# Editing a minibinder against a bacterial YdhG-like protein

The target was a bacterial YdhG-like domain-containing protein.

Target sequence: MKIEAGTIEELFEASGQFEEDLRKLDEWIMETEPHVKRQLISGTSITMMGYGEMDWQNDNDGDYWPVIGVAPQKNNLSVYVSGKKDGKPLLEVYTKEVLGGVNNGKHCIRIRNLKKVDEGKMKEAIRDAFAWAAEQRERFEKKRTSTDE

Starting binder: MSLEEVKRLAKRVAERLKGESLFYAPPAEMFDSANTPQEAEFMVEMLLKRLGRDGKDVSEAEALYRAARRLVEEEEQ

Modelled complex:
Amino acid sequence: MKIEAGTIEELFEASGQFEEDLRKLDEWIMETEPHVKRQLISGTSITMMGYGEMDWQNDNDGDYWPVIGVAPQKNNLSVYVSGKKDGKPLLEVYTKEVLGGVNNGKHCIRIRNLKKVDEGKMKEAIRDAFAWAAEQRERFEKKRTSTDE
Amino acid sequence: MSLEEVKRLAKRVAERLKGESLFYAPPAEMFDSANTPQEAEFMVEMLLKRLGRDGKDVSEAEALYRAARRLVEEEEQ
Repeated sequence: MKIEAGTIEELFEASGQFEEDLRKLDEWIMETEPHVKRQLISGTSITMMGYGEMDWQNDNDGDYWPVIGVAPQKNNLSVYVSGKKDGKPLLEVYTKEVLGGVNNGKHCIRIRNLKKVDEGKMKEAIRDAFAWAAEQRERFEKKRTSTDE
Repeated sequence: MSLEEVKRLAKRVAERLKGESLFYAPPAEMFDSANTPQEAEFMVEMLLKRLGRDGKDVSEAEALYRAARRLVEEEEQ
């Protein structure tokens, strides 16, 4: 679904049937990570709300990869999550049986009705995604400062 | 070019660059989760913009972006 929005509020207002659920999901994320940066990432066909940055030393808007991305689409909210827990993809820990009411891919949670989603478990998944991202930053910083043999 | 081919080839582009930036690691894993031409287009678009900013060769990602655009346009007819 093509959404033209220049501000976060404009994205909420343009989300169609998912406006209320998008605002509530944003609330859950911000309650879990109160200081996370939010940024619109605008593509030709999709506008995504990005939460956090995998490369946060990059200050160019709209060309970073978020820790969590949320995109309102025609028939669902898509929540893009990269990360691992206990050596497997986060969404193999946070399955649809755990989260409730969702359709999960390997790195995407697709939500048709947020009222069916377990808030506590979704917040756990969000927290774990950001914890994983922090670990990746530490590993990347260590590698960048290392010398080859 | 099919949706699955766009995803596979774009993932390979990102995979070659994972060690250089945290940006390339999530895209390399995320293409498997693209279910629509619009999602693949978006992910390739992000990859293309970052390659351009990093001064990398953009020709492969540009071709993949055009392929994704054709798939989107065909679906929206």

All structures and binding outcomes here are predictions from modeling, not measurements.

## 1. P27A

Pro27, in a binder loop, rested against the target's Trp65. Replacing it with alanine left predicted binding essentially unchanged, and the starting design remained the template. Ala27 still reached Trp65, suggesting that a small nonpolar side chain was enough for this contact.

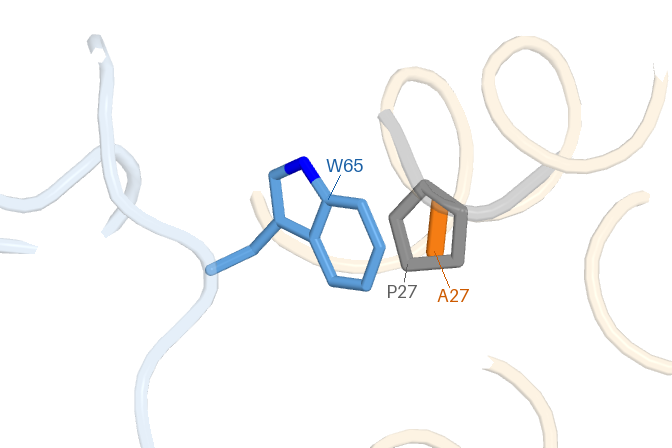
P27A beside target Trp65, with the old side chain in gray, the new one in orange and target residues in blue. Here and below, any dashes link polar atoms that lie close in one sampled model; only those that persist from model to model count as bonds in the text.

## 2. R53K

Arg53, on binder helix 3, only grazed the target's Asn58, Asn60 and Asp63. With lysine there, predicted binding was much the same, so the template stood. Lys53 packed against Asp63 and formed a salt bridge with it, but such a pair may gain little where water competes for both charges.

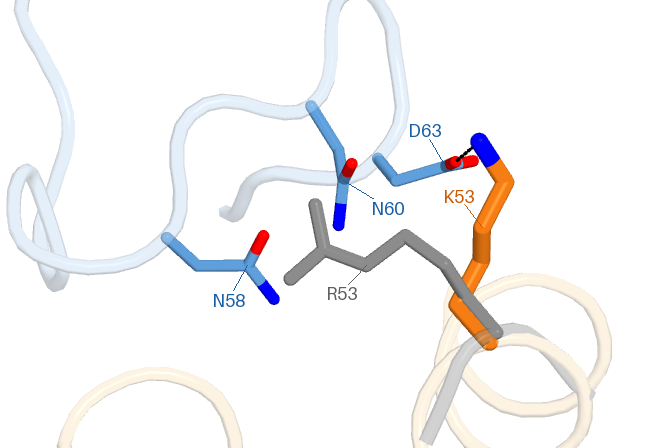
R53K with target Asn58, Asn60 and Asp63.

## 3. F42P

Phe42, also on helix 3, lay against the target's Ile41, Gly43, Ile46 and Met48. Proline reduced predicted binding sharply. Of those partners only Ile46 remained, and the binder's Gln38 and Glu39 lost contacts too. Proline probably both underfilled this hydrophobic patch and strained the helix, since it lacks a backbone NH for hydrogen bonding.

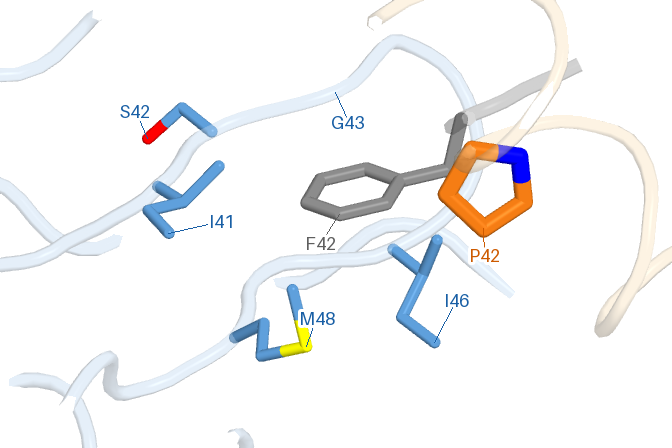
F42P with target Ile41, Gly43, Ile46 and Met48.

## 4. F42L

Leucine was next to replace Phe42 on the same hydrophobic patch. Predicted binding held about level, and the template kept phenylalanine. Leu42 packed against the target's Ile46, Met48 and Trp65. The site apparently needed nonpolar bulk compatible with a helix, but not necessarily an aromatic ring.

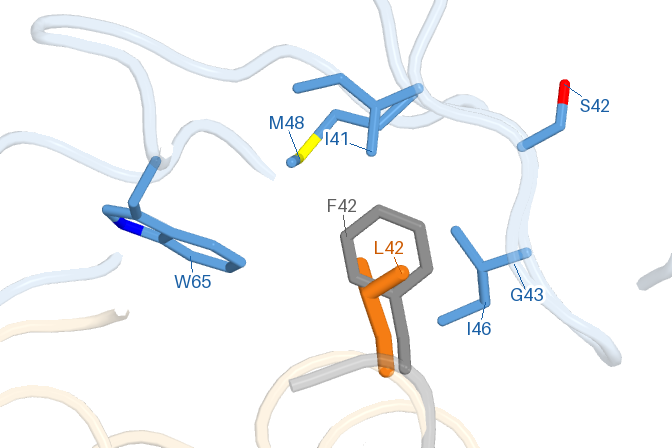
F42L with target Ile41, Ile46, Met48 and Trp65.

## 5. S33V

Ser33, on binder helix 2, touched the target's His107 and hydrogen-bonded to its backbone, while its own backbone bonded to target Arg110. Valine improved predicted binding, and this mutant became the template. Val33 kept the Arg110 bond and packed against the target's Tyr80, His107 and Cys108. Covering this largely nonpolar surface probably outweighed the lost hydrogen bond.

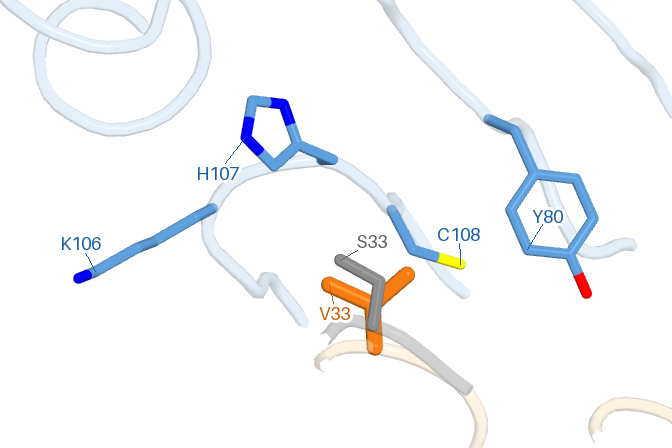
S33V with target Tyr80, His107 and Cys108.

## 6. P26E

The binder's loop residue Pro26 packed against target Trp65. Predicted binding was reduced when glutamate took its place. Glu26 lay against the target's Met54 and Trp132 instead, both of which the binder's Phe23 ceased to touch. Losing proline's rigidity may have rearranged the loop, and these nonpolar neighbors offered little to a carboxylate.

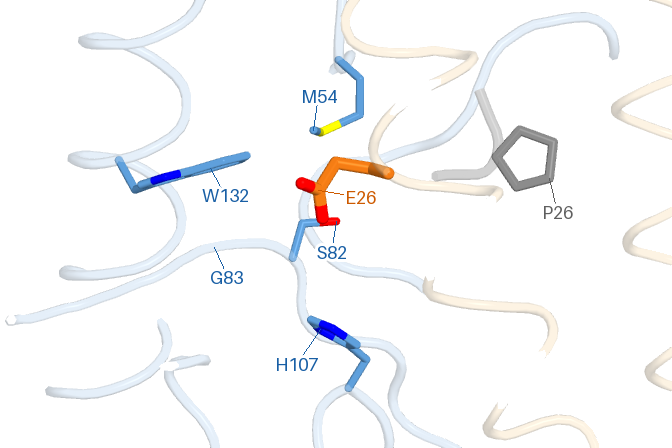
P26E with target Met54 and Trp132, the old binder laid onto the new pose.

## 7. E39G

From helix 3, Glu39 hydrogen-bonded to the target's Gln73 and Tyr80 and formed a salt bridge with its Arg110. Glycine caused a large reduction in predicted binding. The binder shifted, Gly39 merely brushed target Ile46, and binder residues Val33 and Asn35 lost their hold on Arg110. The carboxylate had probably fixed the binder's position through its polar partners.

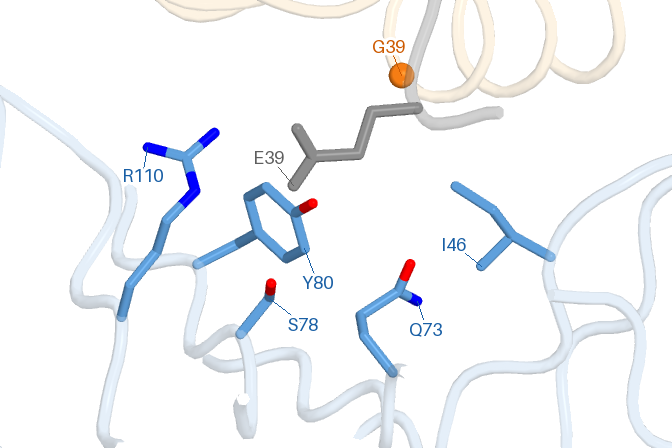
E39G with target Ile46, Gln73, Tyr80 and Arg110.

## 8. E29K

Glu29, on helix 2, leaned against the target's His107. Reversing its charge with lysine reduced predicted binding. Lys29 scarcely reached His107, and the binder's Phe23 and Ala25 lost some packing. An acidic side chain may be better suited to this region, near the target's Lys84.

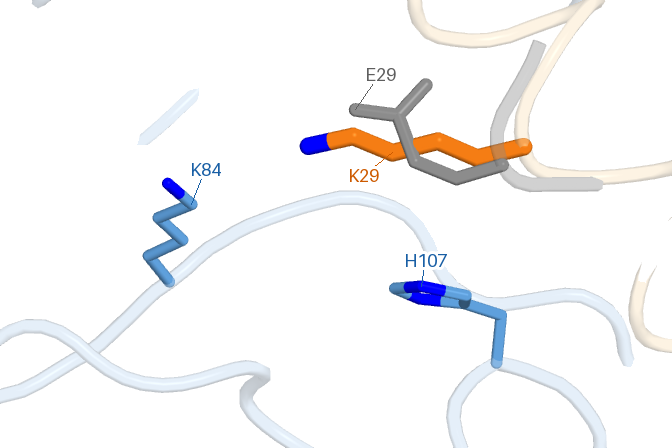
E29K with target Lys84 and His107.

## 9. A25K

Ala25, in the binder loop, contacted the target's Tyr64 and Trp65. The lysine mutant showed reduced predicted binding. Lys25 left those rings and made only glancing contact with target Lys84, while binder Phe23 lost target Trp132. A long, charged side chain probably could not take over alanine's close fit.

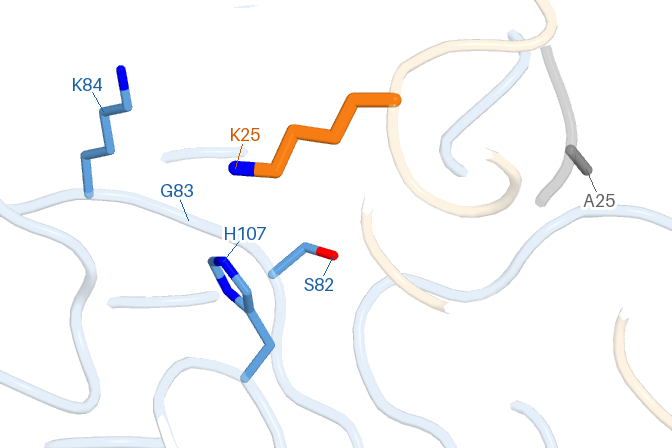
A25K with target Ser82, Lys84 and His107, the old binder laid onto the new pose.

## 10. E41H

Glu41, on helix 3, packed against the target's Thr44 and hydrogen-bonded to both the side chain and backbone of its Ser45. Histidine left predicted binding virtually unchanged and was not adopted. His41 touched both residues and kept a hydrogen bond to Ser45, so polarity seemed to matter more here than negative charge.

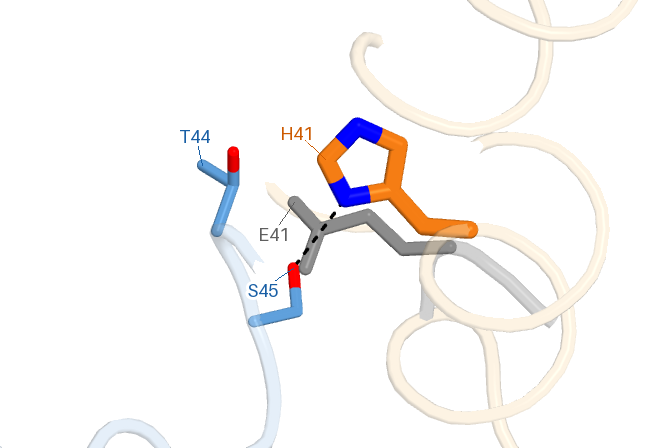
E41H with target Thr44 and Ser45.

## 11. A34P

Ala34, in the binder loop after helix 2, had no lasting contact with the target. Predicted binding improved with proline, making the S33V+A34P mutant the template. Pro34 barely met target Arg110, although binder Phe23 gained a backbone hydrogen bond to target Trp65. Direct contacts did not explain the gain; proline may have stiffened the loop in a shape suited to binding.

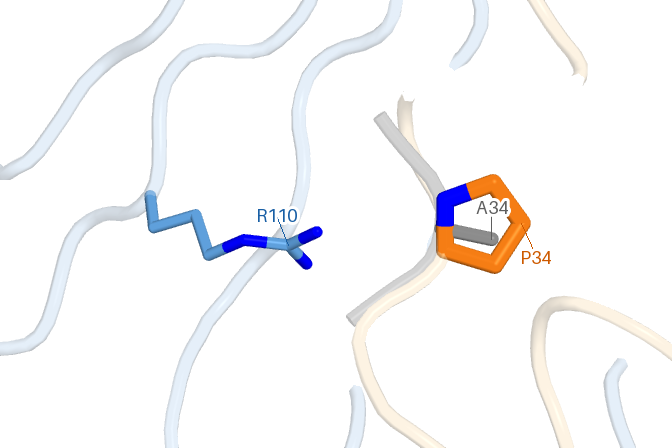
A34P with target Arg110.

## 12. L22V

Leu22, in the same binder loop as Phe23, packed against the target's Gln136. Shortening it to valine made no appreciable difference to predicted binding, and leucine was retained. Val22 touched both Gln136 and target Trp132, suggesting that either aliphatic side chain could cover this helical surface.

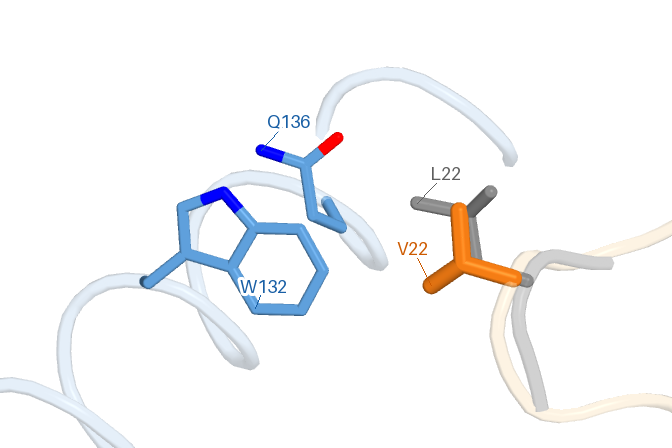
L22V with target Trp132 and Gln136.

## 13. E29T

This edit put threonine in place of binder Glu29, which still rested on target His107. Predicted binding was reduced. Thr29 both packed against and hydrogen-bonded to His107, but binder Phe23 lost its backbone bond to target Trp65. Like lysine, threonine removed the negative charge, which may have mattered more than the contact itself.

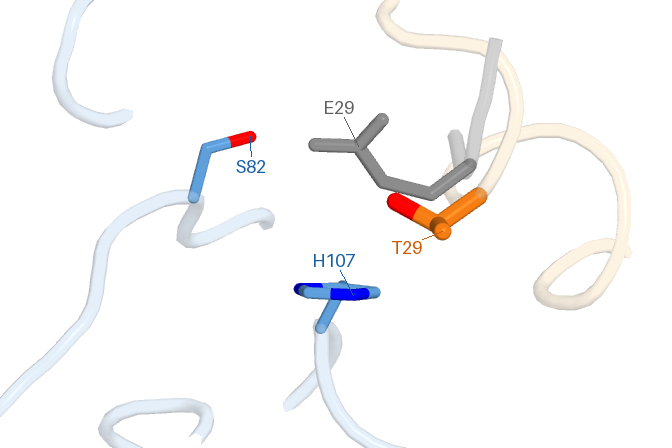
E29T with target Ser82 and His107.

## 14. A40V

Ala40, on helix 3, made no steady contact with the target. Valine nevertheless reduced predicted binding. Val40 did not engage the target either, but binder Glu39 lost its hydrogen bond to target Gln73, and binder Met46 came away from target Trp65. The effect was presumably indirect, since β-branched valine fits helices less well than alanine.

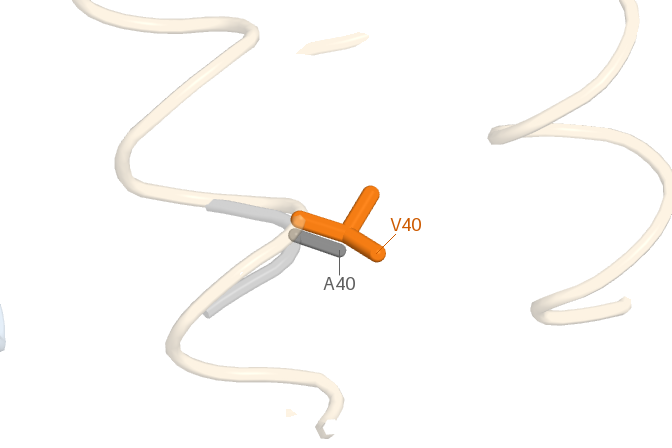
P27K's preceding edit, A40V, with no target residue close enough to be drawn.

## 15. P27K

Lysine replaced binder Pro27, which lay against target Trp65. The result was a reduction in predicted binding. Lys27 found no steady partner, and binder Phe23 also stopped packing on Trp65. Because alanine had been tolerated, the likely cause was lysine's length and charge rather than the loss of proline's ring.

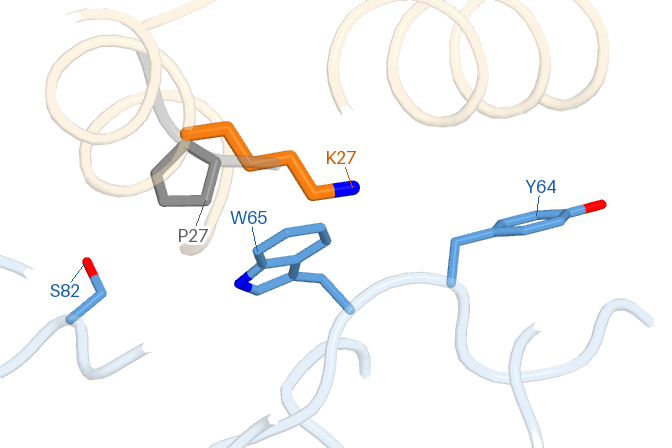
P27K with target Tyr64, Trp65 and Ser82.

## 16. M43T

Met43, on helix 3, spanned the target's Trp65 and Tyr80. With threonine, predicted binding was greatly reduced. Thr43 reached only Trp65, and binder Glu39 lost contact with target Gln73. The short, polar side chain probably left a gap between the aromatic rings and unsettled the neighboring hydrogen bonds.

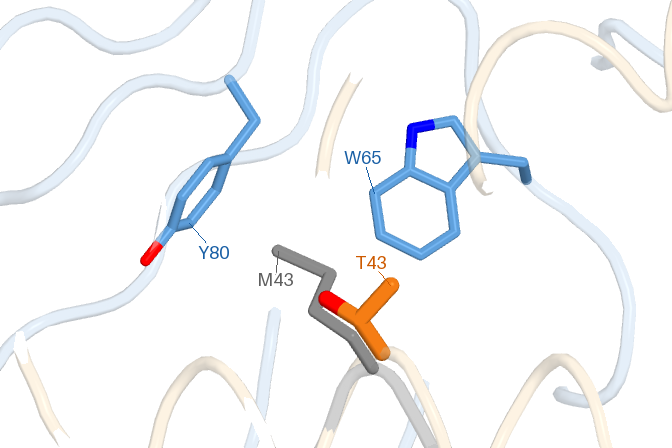
M43T with target Trp65 and Tyr80.

## 17. P26W

Tryptophan was substituted for binder Pro26, another partner of target Trp65. Predicted binding was markedly reduced. Trp26 touched a broad surface, including the target's Met54, Trp65, His107 and Trp132, and hydrogen-bonded to its Ser82. However, binder Phe23 lost Trp132 and its backbone bond to Trp65, and binder Pro27 lost Trp65. As with glutamate, the new contacts seemed to come at the expense of the loop's fit.

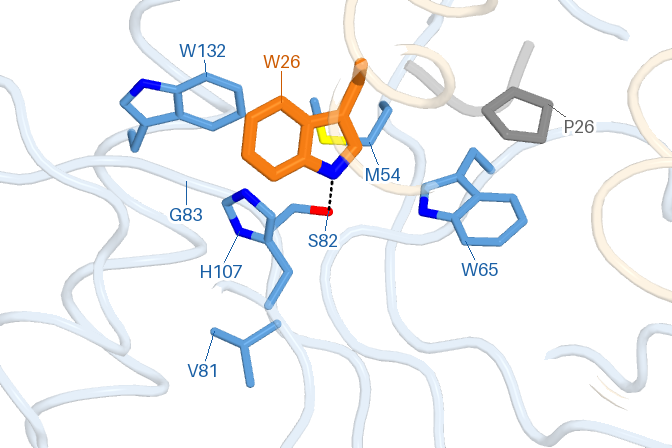
P26W with target Met54, Trp65, Ser82, His107 and Trp132, the old binder laid onto the new pose.

## 18. E39P

Proline replaced binder Glu39, the partner of the target's Gln73, Tyr80 and Arg110. A severe reduction in predicted binding followed. The mutant could not be placed reliably on the target, so its contacts were uncertain. Like glycine, proline removed the carboxylate, and it may also have distorted helix 3.

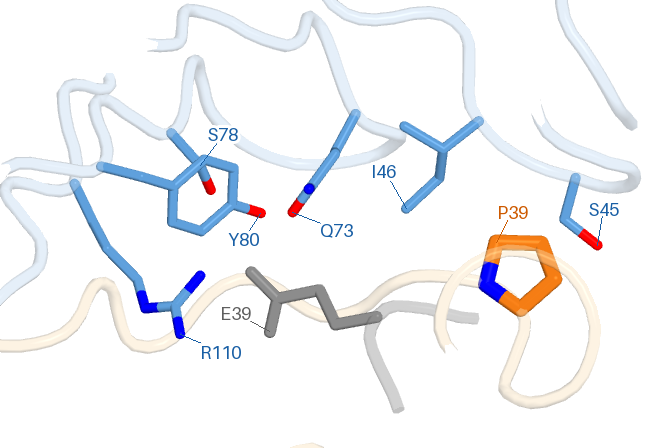
E39P with target Gln73, Tyr80 and Arg110, the mutant laid onto the earlier design's pose.

## 19. E45D

Glu45, on helix 3, packed against the target's Gly43 and Thr44 and hydrogen-bonded to the latter's side chain and backbone. Aspartate reduced predicted binding. Asp45 only skimmed Gly43 and made neither bond. It carried the same charge but, one methylene shorter, apparently could not reach Thr44.

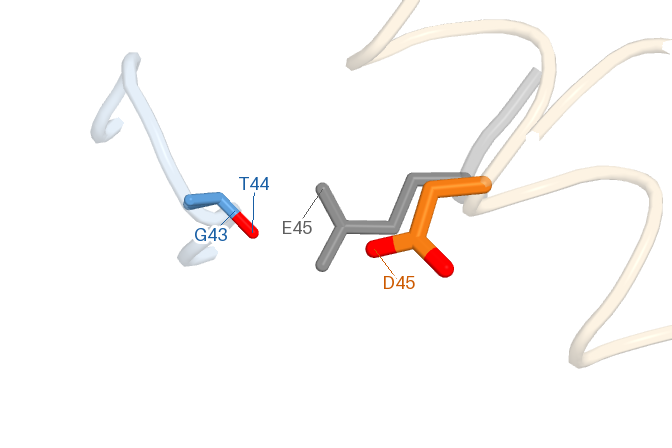
E45D with target Gly43 and Thr44.

## The final design

The best design was S33V+A34P. Its predicted binding was greatly improved over the starting binder's, and its interface was modeled with confidence.

Final binder: MSLEEVKRLAKRVAERLKGESLFYAPPAEMFDVPNTPQEAEFMVEMLLKRLGRDGKDVSEAEALYRAARRLVEEEEQ

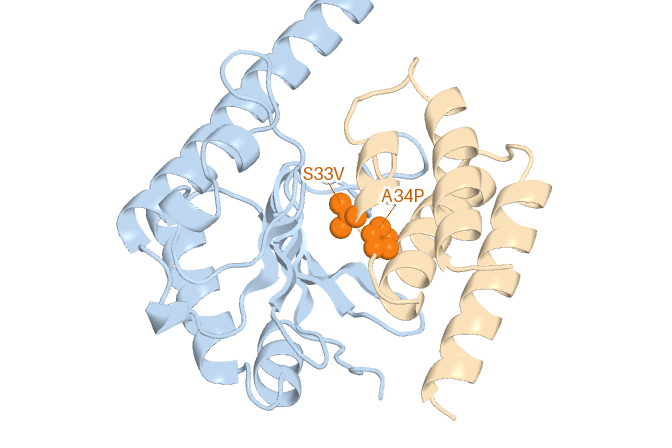
The final complex, with the target in pale blue, the binder in pale orange and the side chains that differ from the start as orange spheres.

## What the target wanted

The predictions favored a hydrophobic core with well-placed polar contacts around it. Binder position 42 needed a bulky nonpolar residue, phenylalanine or leucine, over the target's Ile46 and Met48. Methionine at binder position 43 bridged target Trp65 and Tyr80, and valine at 33 extended the packing to target Cys108. Among the binder's polar residues, Glu39 appeared to be the main anchor, pairing with target Gln73, Tyr80 and Arg110. Binder position 45 needed glutamate's reach to target Thr44, 29 preferred glutamate to lysine or threonine, and 41 accepted histidine.

The loop carrying binder Phe23 along target Trp65 did best with compact residues: alanine at 25, proline at 26, and proline or alanine at 27. Proline also suited the binder's other loop at 34. The predictions argued against long or charged side chains at 25 to 27, proline at 39 or 42, and β-branched residues at 40 or 43. Extra contacts alone did not ensure better predicted binding, particularly when existing ones were displaced.